A tyrosine on a helix near the C-terminus marks this site, offering a broad aromatic face beside an open β-strand edge. It belongs to a bacterial NAD(P)-dependent oxidoreductase of the SDR family, our target. All structures and binding effects described here are computed, and none has been measured.

Target sequence: MNYAINLNLTSTIYMARAIIPKMKQQKHGHIIVLGSEAALRGAKKGSIYAASKFALRGFLQALREEVSSSGIRITLINPGMVRTTFFSNLNFQPGPNDGHAIEAEDIATTIYQTMTTRSGTVIDEINISPQQNVIDFKKT

The starting design is a 68-residue minibinder: MARNIRIVVLKDFDEDEAQEIKDALSKIFKKKFPDDDDIDIELYSFDDDDFDLDDDEDVVIVLIFLLA

At the outset, the binder's helix lies against target Ala108, Ile111, Tyr112 and Met115. Its third strand pairs with the target strand from His30 to Leu34, and a loop covers target Met15 and Ile19. Every edit is made in the binder, and each design is compared with the parent, the best design so far.

Asp47Glu/Ala68Asn is predicted to improve binding. Position 47 has no lasting contact with either side chain. At the binder's C-terminus, alanine only grazes the target, whereas Asn68 hydrogen-bonds through its backbone to target Lys45, bonds to the backbone of target Val82, and rests against target Phe86 and Phe87. An amide anchoring a loose end is a plausible explanation, though the edits are not separated. This design becomes the parent.

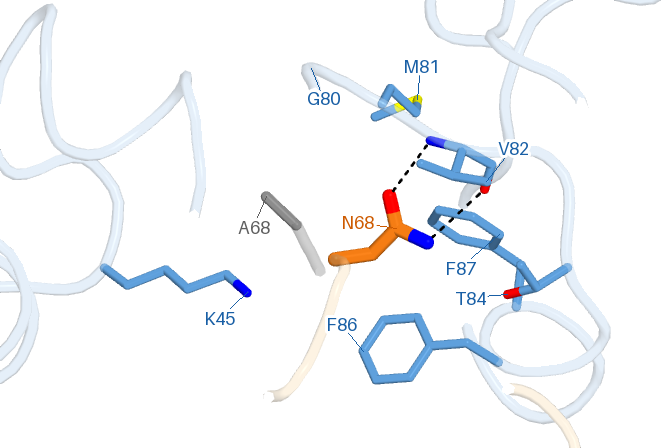
Ala68Asn near target Lys45, Val82, Phe86 and Phe87, with the old side chain gray, the new one orange and target residues blue. The close-ups each come from a single predicted structure, whose polar contacts are dashed; the description keeps to bonds found in a majority of the models.

Leu25Ile/Phe29Trp is a poorer predicted binder. Both helix positions keep their partners: target Ala108 and Ile111 for residue 25, and target Tyr112 and Met115 for residue 29. However, the binder shifts, and its Val59 loses a backbone hydrogen bond to target His30. A β-branched side chain and a larger ring may fit the same surface less comfortably. The parent stays.

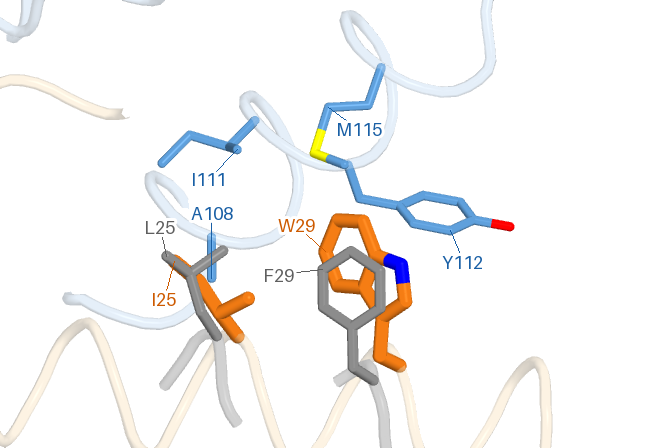
Leu25Ile and Phe29Trp beside target Ala108, Ile111, Tyr112 and Met115.

With Ala24Gly/Leu25Ile, predicted binding is weaker. Binder Ala24 lies against target Ala104 and Glu105, while glycine only brushes target Ala108. Ile25 again keeps the leucine's partners, and again the pose moves. Glycine and isoleucine both favor a helix less than the residues they replace, so either could contribute. Neither is kept.

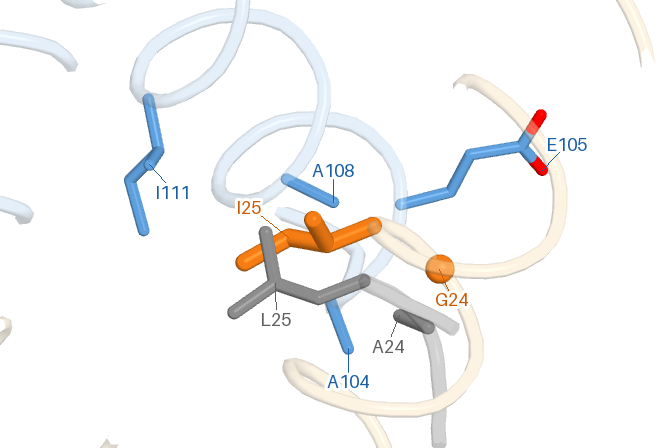
Ala24Gly and Leu25Ile facing target Ala104, Glu105, Ala108 and Ile111.

Arg3Thr/Leu63Tyr is disfavored by the calculation. Position 3 is marginal to the interface before and after. On the pairing strand, Tyr63 retains the leucine's contact with target Val33 and its backbone bond to target Leu34, but loses the packing on target Thr12 and the backbone bond to target Ile32. The long ring may disturb the pairing here, and the parent is retained.

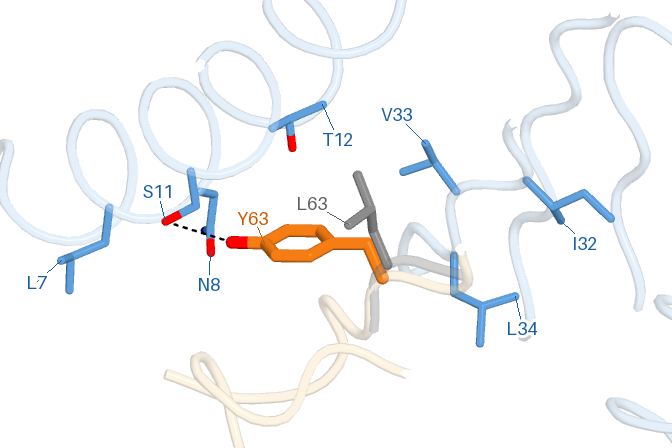
Leu63Tyr among target Thr12, Ile32, Val33 and Leu34.

Glu17Leu/Leu66Ala is predicted to be advantageous. Binder Glu17 hydrogen-bonds to target Thr84; leucine gives that up and settles against nonpolar target Val82 and Ala104. Ala66 sits against target Tyr49, which the larger leucine hardly reaches. The binder also repositions, and its residue 62 now makes the backbone bonds to target Ile32 and Leu34 in place of residue 63. Better hydrophobic burial and the new arrangement may both contribute. Both edits carry forward.

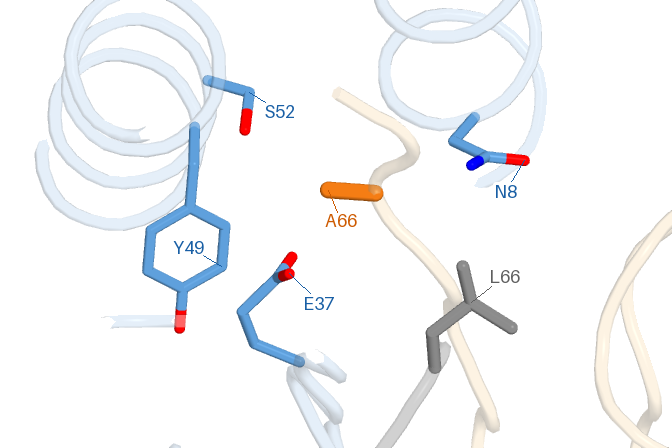
Leu66Ala near target Asn8 and Tyr49, with the old binder laid onto the new pose.

Ile61Leu/Val62Thr is predicted to impair binding. Leu61 keeps contact with target Ile32 but exchanges target Ile111 for His30 and Met115. Residue 62 loses its packing on target Val33, and its backbone bonds slide from target Ile32 and Leu34 to His30 and Ile32. Threonine has valine's shape but carries a hydroxyl, which may be costly in nonpolar surroundings. The parent stands.

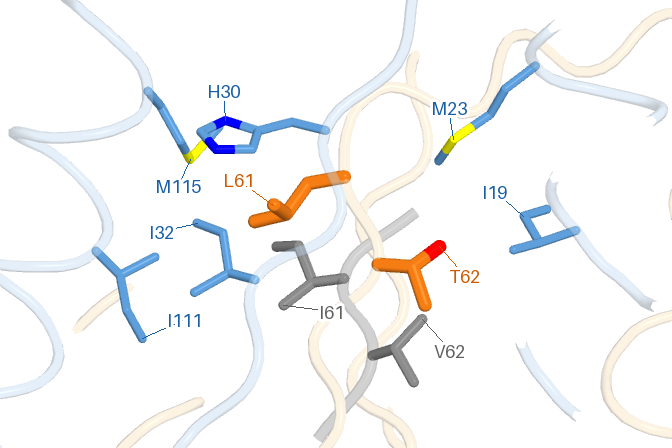
Ile61Leu and Val62Thr near target His30, Ile32, Ile111 and Met115, with the old binder laid onto the new pose.

Leu25Trp/Phe65Met is a much poorer predicted binder, and is dropped. Leu25 in the parent touches target Ile111 and Tyr112. Tryptophan instead reaches target Leu34, Ile107, Ala108 and Ile111 and bonds to the backbone of target Ala104. Met65 loses the phenylalanine's contacts with target Ser36 and Phe86. The bulky indole may force the binder into a worse position, as the shifted pose suggests. Notice that a residue can gain neighbors while the design as a whole suffers.

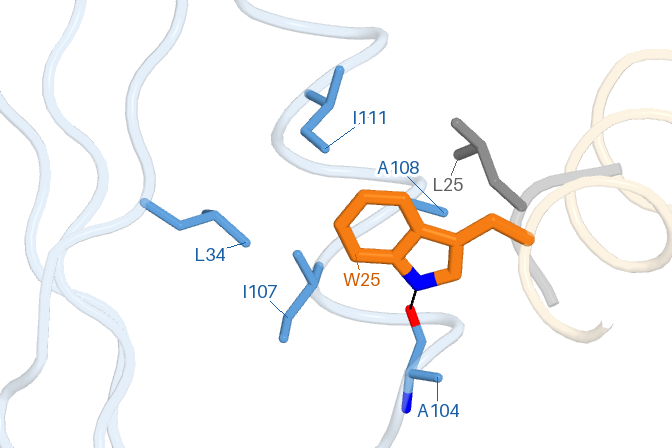
Leu25Trp among target Leu34, Ala104, Ile107, Ala108 and Ile111, with the old binder laid onto the new pose.

Asp54Lys/Phe65Leu is predicted to be tolerated, with no real change. Residue 54 only skims target Lys22 whichever charge it carries. Leu65 gives up target Ser36 and Phe86 and makes a backbone hydrogen bond to target Asn8. The ring at 65 thus seems dispensable, which hints that tryptophan was the larger problem in the previous design. A tie does not replace the parent.

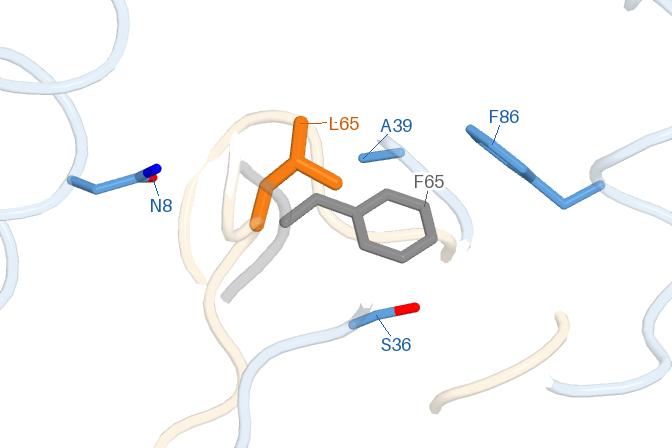
Phe65Leu near target Asn8, Ser36 and Phe86.

Phe13Leu/Asp14His leaves predicted binding about the same. In this binder loop, residue 13 lets go of target Leu34, and residue 14 trades a hydrogen bond to target Thr84 for packing on target Phe86. The pose shifts, and losses and gains may cancel. The edits are not adopted.

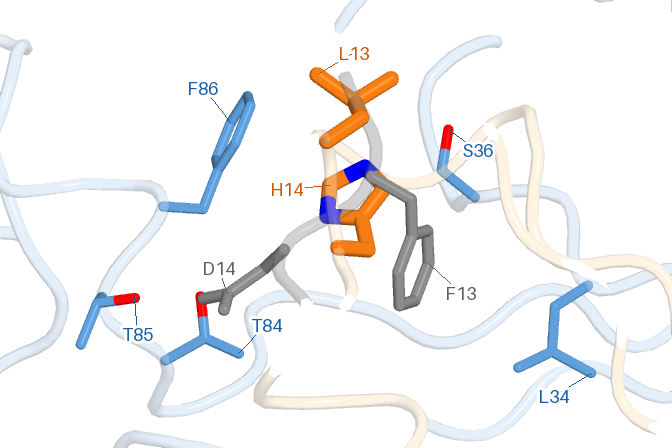
Phe13Leu and Asp14His near target Leu34, Thr84 and Phe86.

Phe46Ile/Phe51Ala is neither favored nor disfavored by the calculation. Both binder rings cover target Met15 in the parent. Ile46 still does, although it loses target Ser11, and Ala51 makes no lasting contact. A smaller hydrophobic cover apparently suffices, perhaps helped by the shift that brings binder Ile21 onto target Ala108. The parent remains.

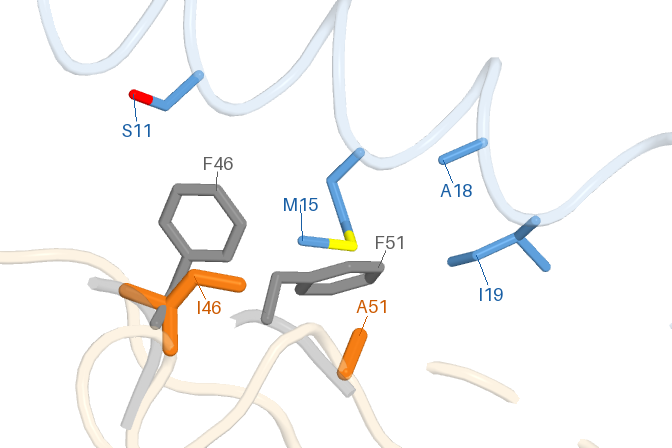
Phe46Ile and Phe51Ala beside target Ser11, Met15 and Ile19.

Phe29Glu/Asn68Leu is predicted to be damaging. Glutamate loses the packing of binder Phe29 on target Tyr112 and Met115, and the pose changes. Asn68 has no stable contact in the current parent, and leucine only brushes the target. The likelier cause is therefore the carboxylate, a poor substitute for a ring on a hydrophobic patch. Both edits are discarded.

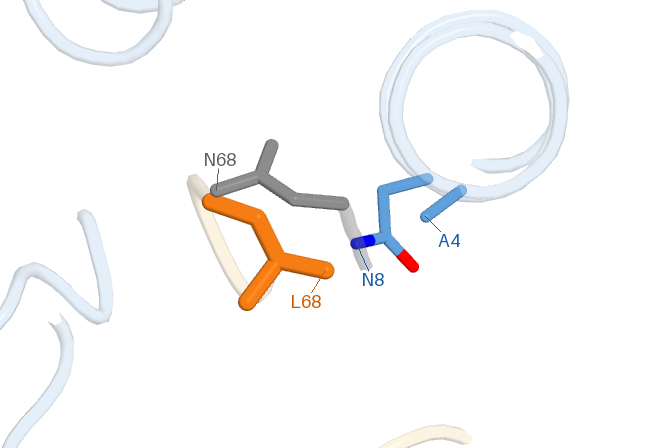
Asn68Leu near target Ala4 and Asn8, with the old binder laid onto the new pose.

For Phe46Tyr/Phe51Leu, predicted binding is essentially unchanged. Tyr46 covers target Ser11 and Met15 as phenylalanine does, while Leu51 has only a glancing contact with that methionine. This binder loop again appears permissive, and the parent is kept.

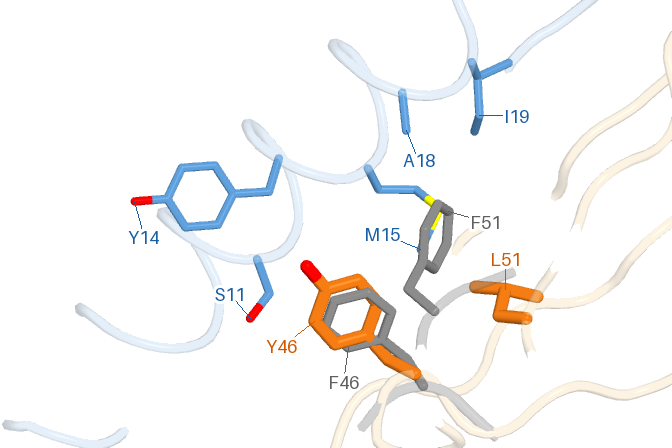
Phe46Tyr and Phe51Leu beside target Ser11, Tyr14, Met15 and Ile19.

Glu20Trp/Val62Trp is predicted to be neutral. Binder residue 20 moves from target Ala104 to Thr84. Trp62 preserves the valine's backbone bonds and its contact with target Val33, and extends to target Ser11, Thr12, Met15 and Ile19. There seems to be room for a large nonpolar group here, but the contacts do not explain why it brings no gain. The parent is unchanged.

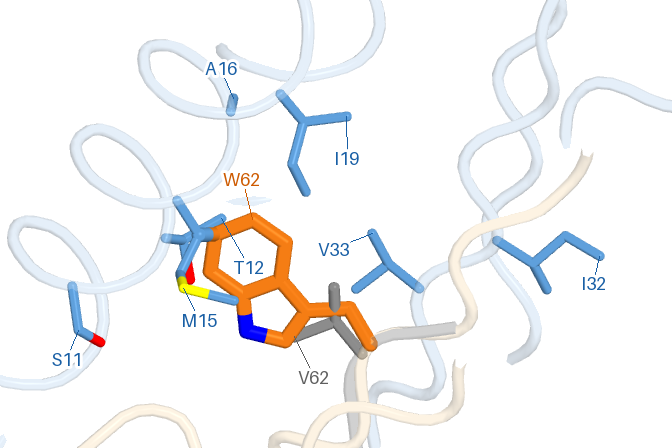
Val62Trp among target Ser11, Thr12, Met15, Ile19 and Val33.

Lys32Glu/Phe65Leu binds about as well as the parent in the calculation, and is not taken forward. Binder residue 32 leans on target Tyr112 with either charge, suggesting that its methylene groups matter more than its tip. Leu65 again leaves target Ser36 and Phe86, this time for target Leu34.

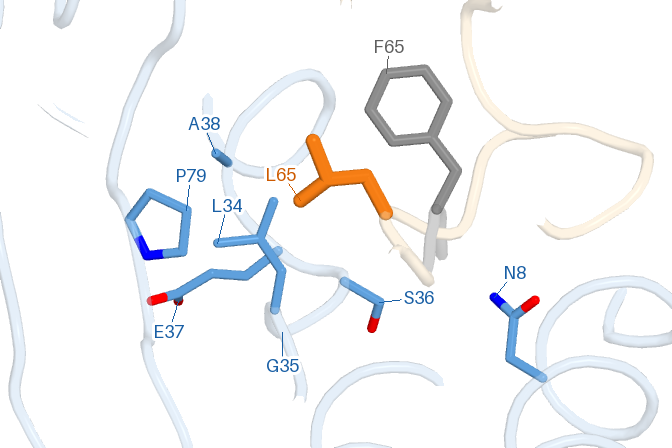
Phe65Leu near target Leu34, Gly35 and Ser36.

Asp16Glu/Ile61Ala is a better predicted binder. Binder Asp16 scarcely reaches target Thr85, but the longer glutamate hydrogen-bonds to it. Ala61 leaves target Ile32 and Ile111 for His30 and Met115, and the binder resettles, with its Leu10 against target Thr12 and its Ile21 against target Ala108. Leucine at 61 reached the same new partners in a design predicted to be weaker, so those contacts alone cannot explain the gain. The small side chain may allow a closer fit, or the new hydrogen bond may be responsible. This design becomes the parent.

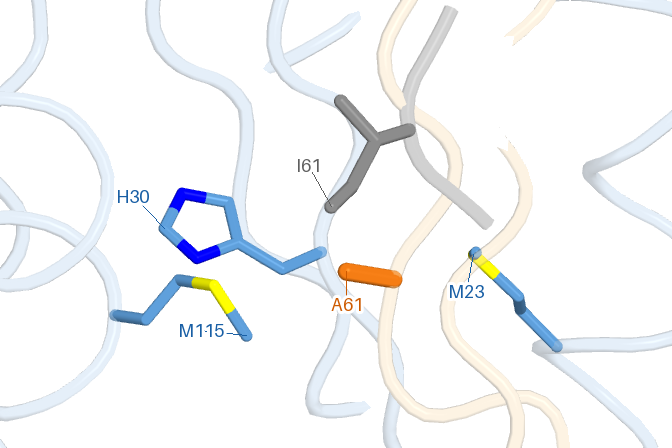
Ile61Ala near target Met23, His30 and Met115, with the old binder laid onto the new pose.

Phe13Ala/Asp49Pro makes little difference to predicted binding. Alanine loses the ring's contact with target Leu34, and position 49 stays away from the target. As with leucine at 13, that contact appears expendable. The parent holds.

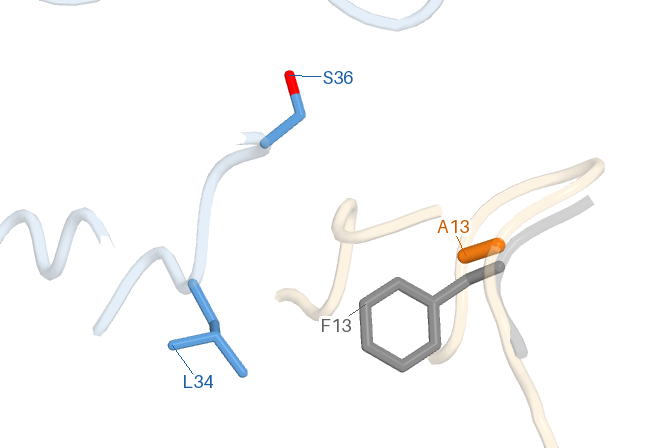
Phe13Ala near target Leu34 and Ser36.

Lys11Gly/Ala24Ser is predicted to be tolerated, without benefit. Gly11 loses the lysine's backbone hydrogen bond to target Asn8, while Ser24 rests on target Glu105 just as alanine does. A small polar group seems acceptable beside this charged neighbor. Neither edit is carried forward.

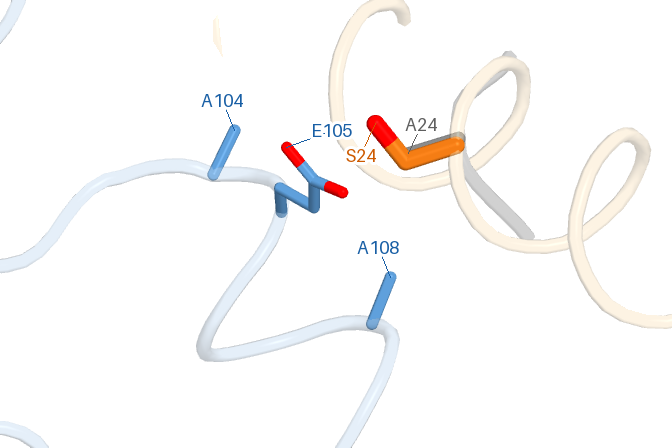
Ala24Ser facing target Ala104, Glu105 and Ala108.

The best design overall carries Asp16Glu/Glu17Leu/Asp47Glu/Ile61Ala/Leu66Ala/Ala68Asn. It is a far better predicted binder than the starting design, and its interface is modelled with confidence.

Final sequence: MARNIRIVVLKDFDEELAQEIKDALSKIFKKKFPDDDDIDIELYSFEDDDFDLDDDEDVVAVLIFALN

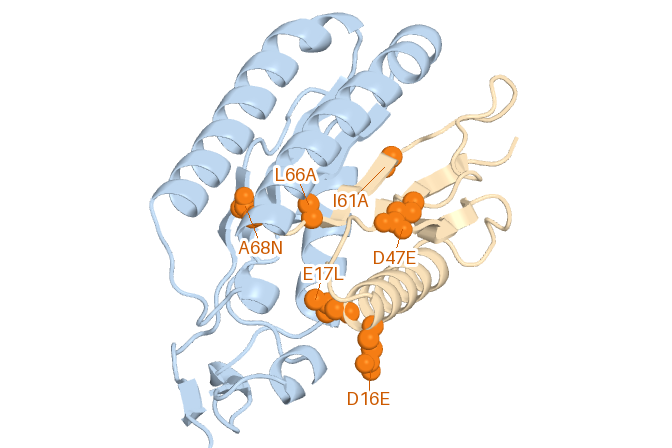
The whole final complex, with the target pale blue, the binder pale orange and the side chains that differ from the start as orange spheres.

What the predictions favor is a hydrophobic helix face together with a paired strand. On the helix, binder Leu17, Ile21, Leu25, Ile28 and Phe29 cover a target surface running from Val82 and Ala104 to Tyr112 and Met115. Leucine at 25 and phenylalanine at 29 look worth keeping, since every design that changes either is predicted to be weaker, though always alongside another edit. On the strand, the backbones of binder residues 60, 62, 64 and 66 pair with the target from His30 to Ser36. The favored side chains are small at 61 and 66 and nonpolar from 62 to 65. At the rim, binder Glu16 supplies a carboxylate long enough to reach target Thr85.

The predictions are permissive at binder positions 13, 32, 46, 51 and 54, and accept leucine at 65. They argue against bulk or β-branching at 25, a charge or a larger ring at 29, and, more tentatively, glycine at 24, threonine at 62 and tyrosine at 63.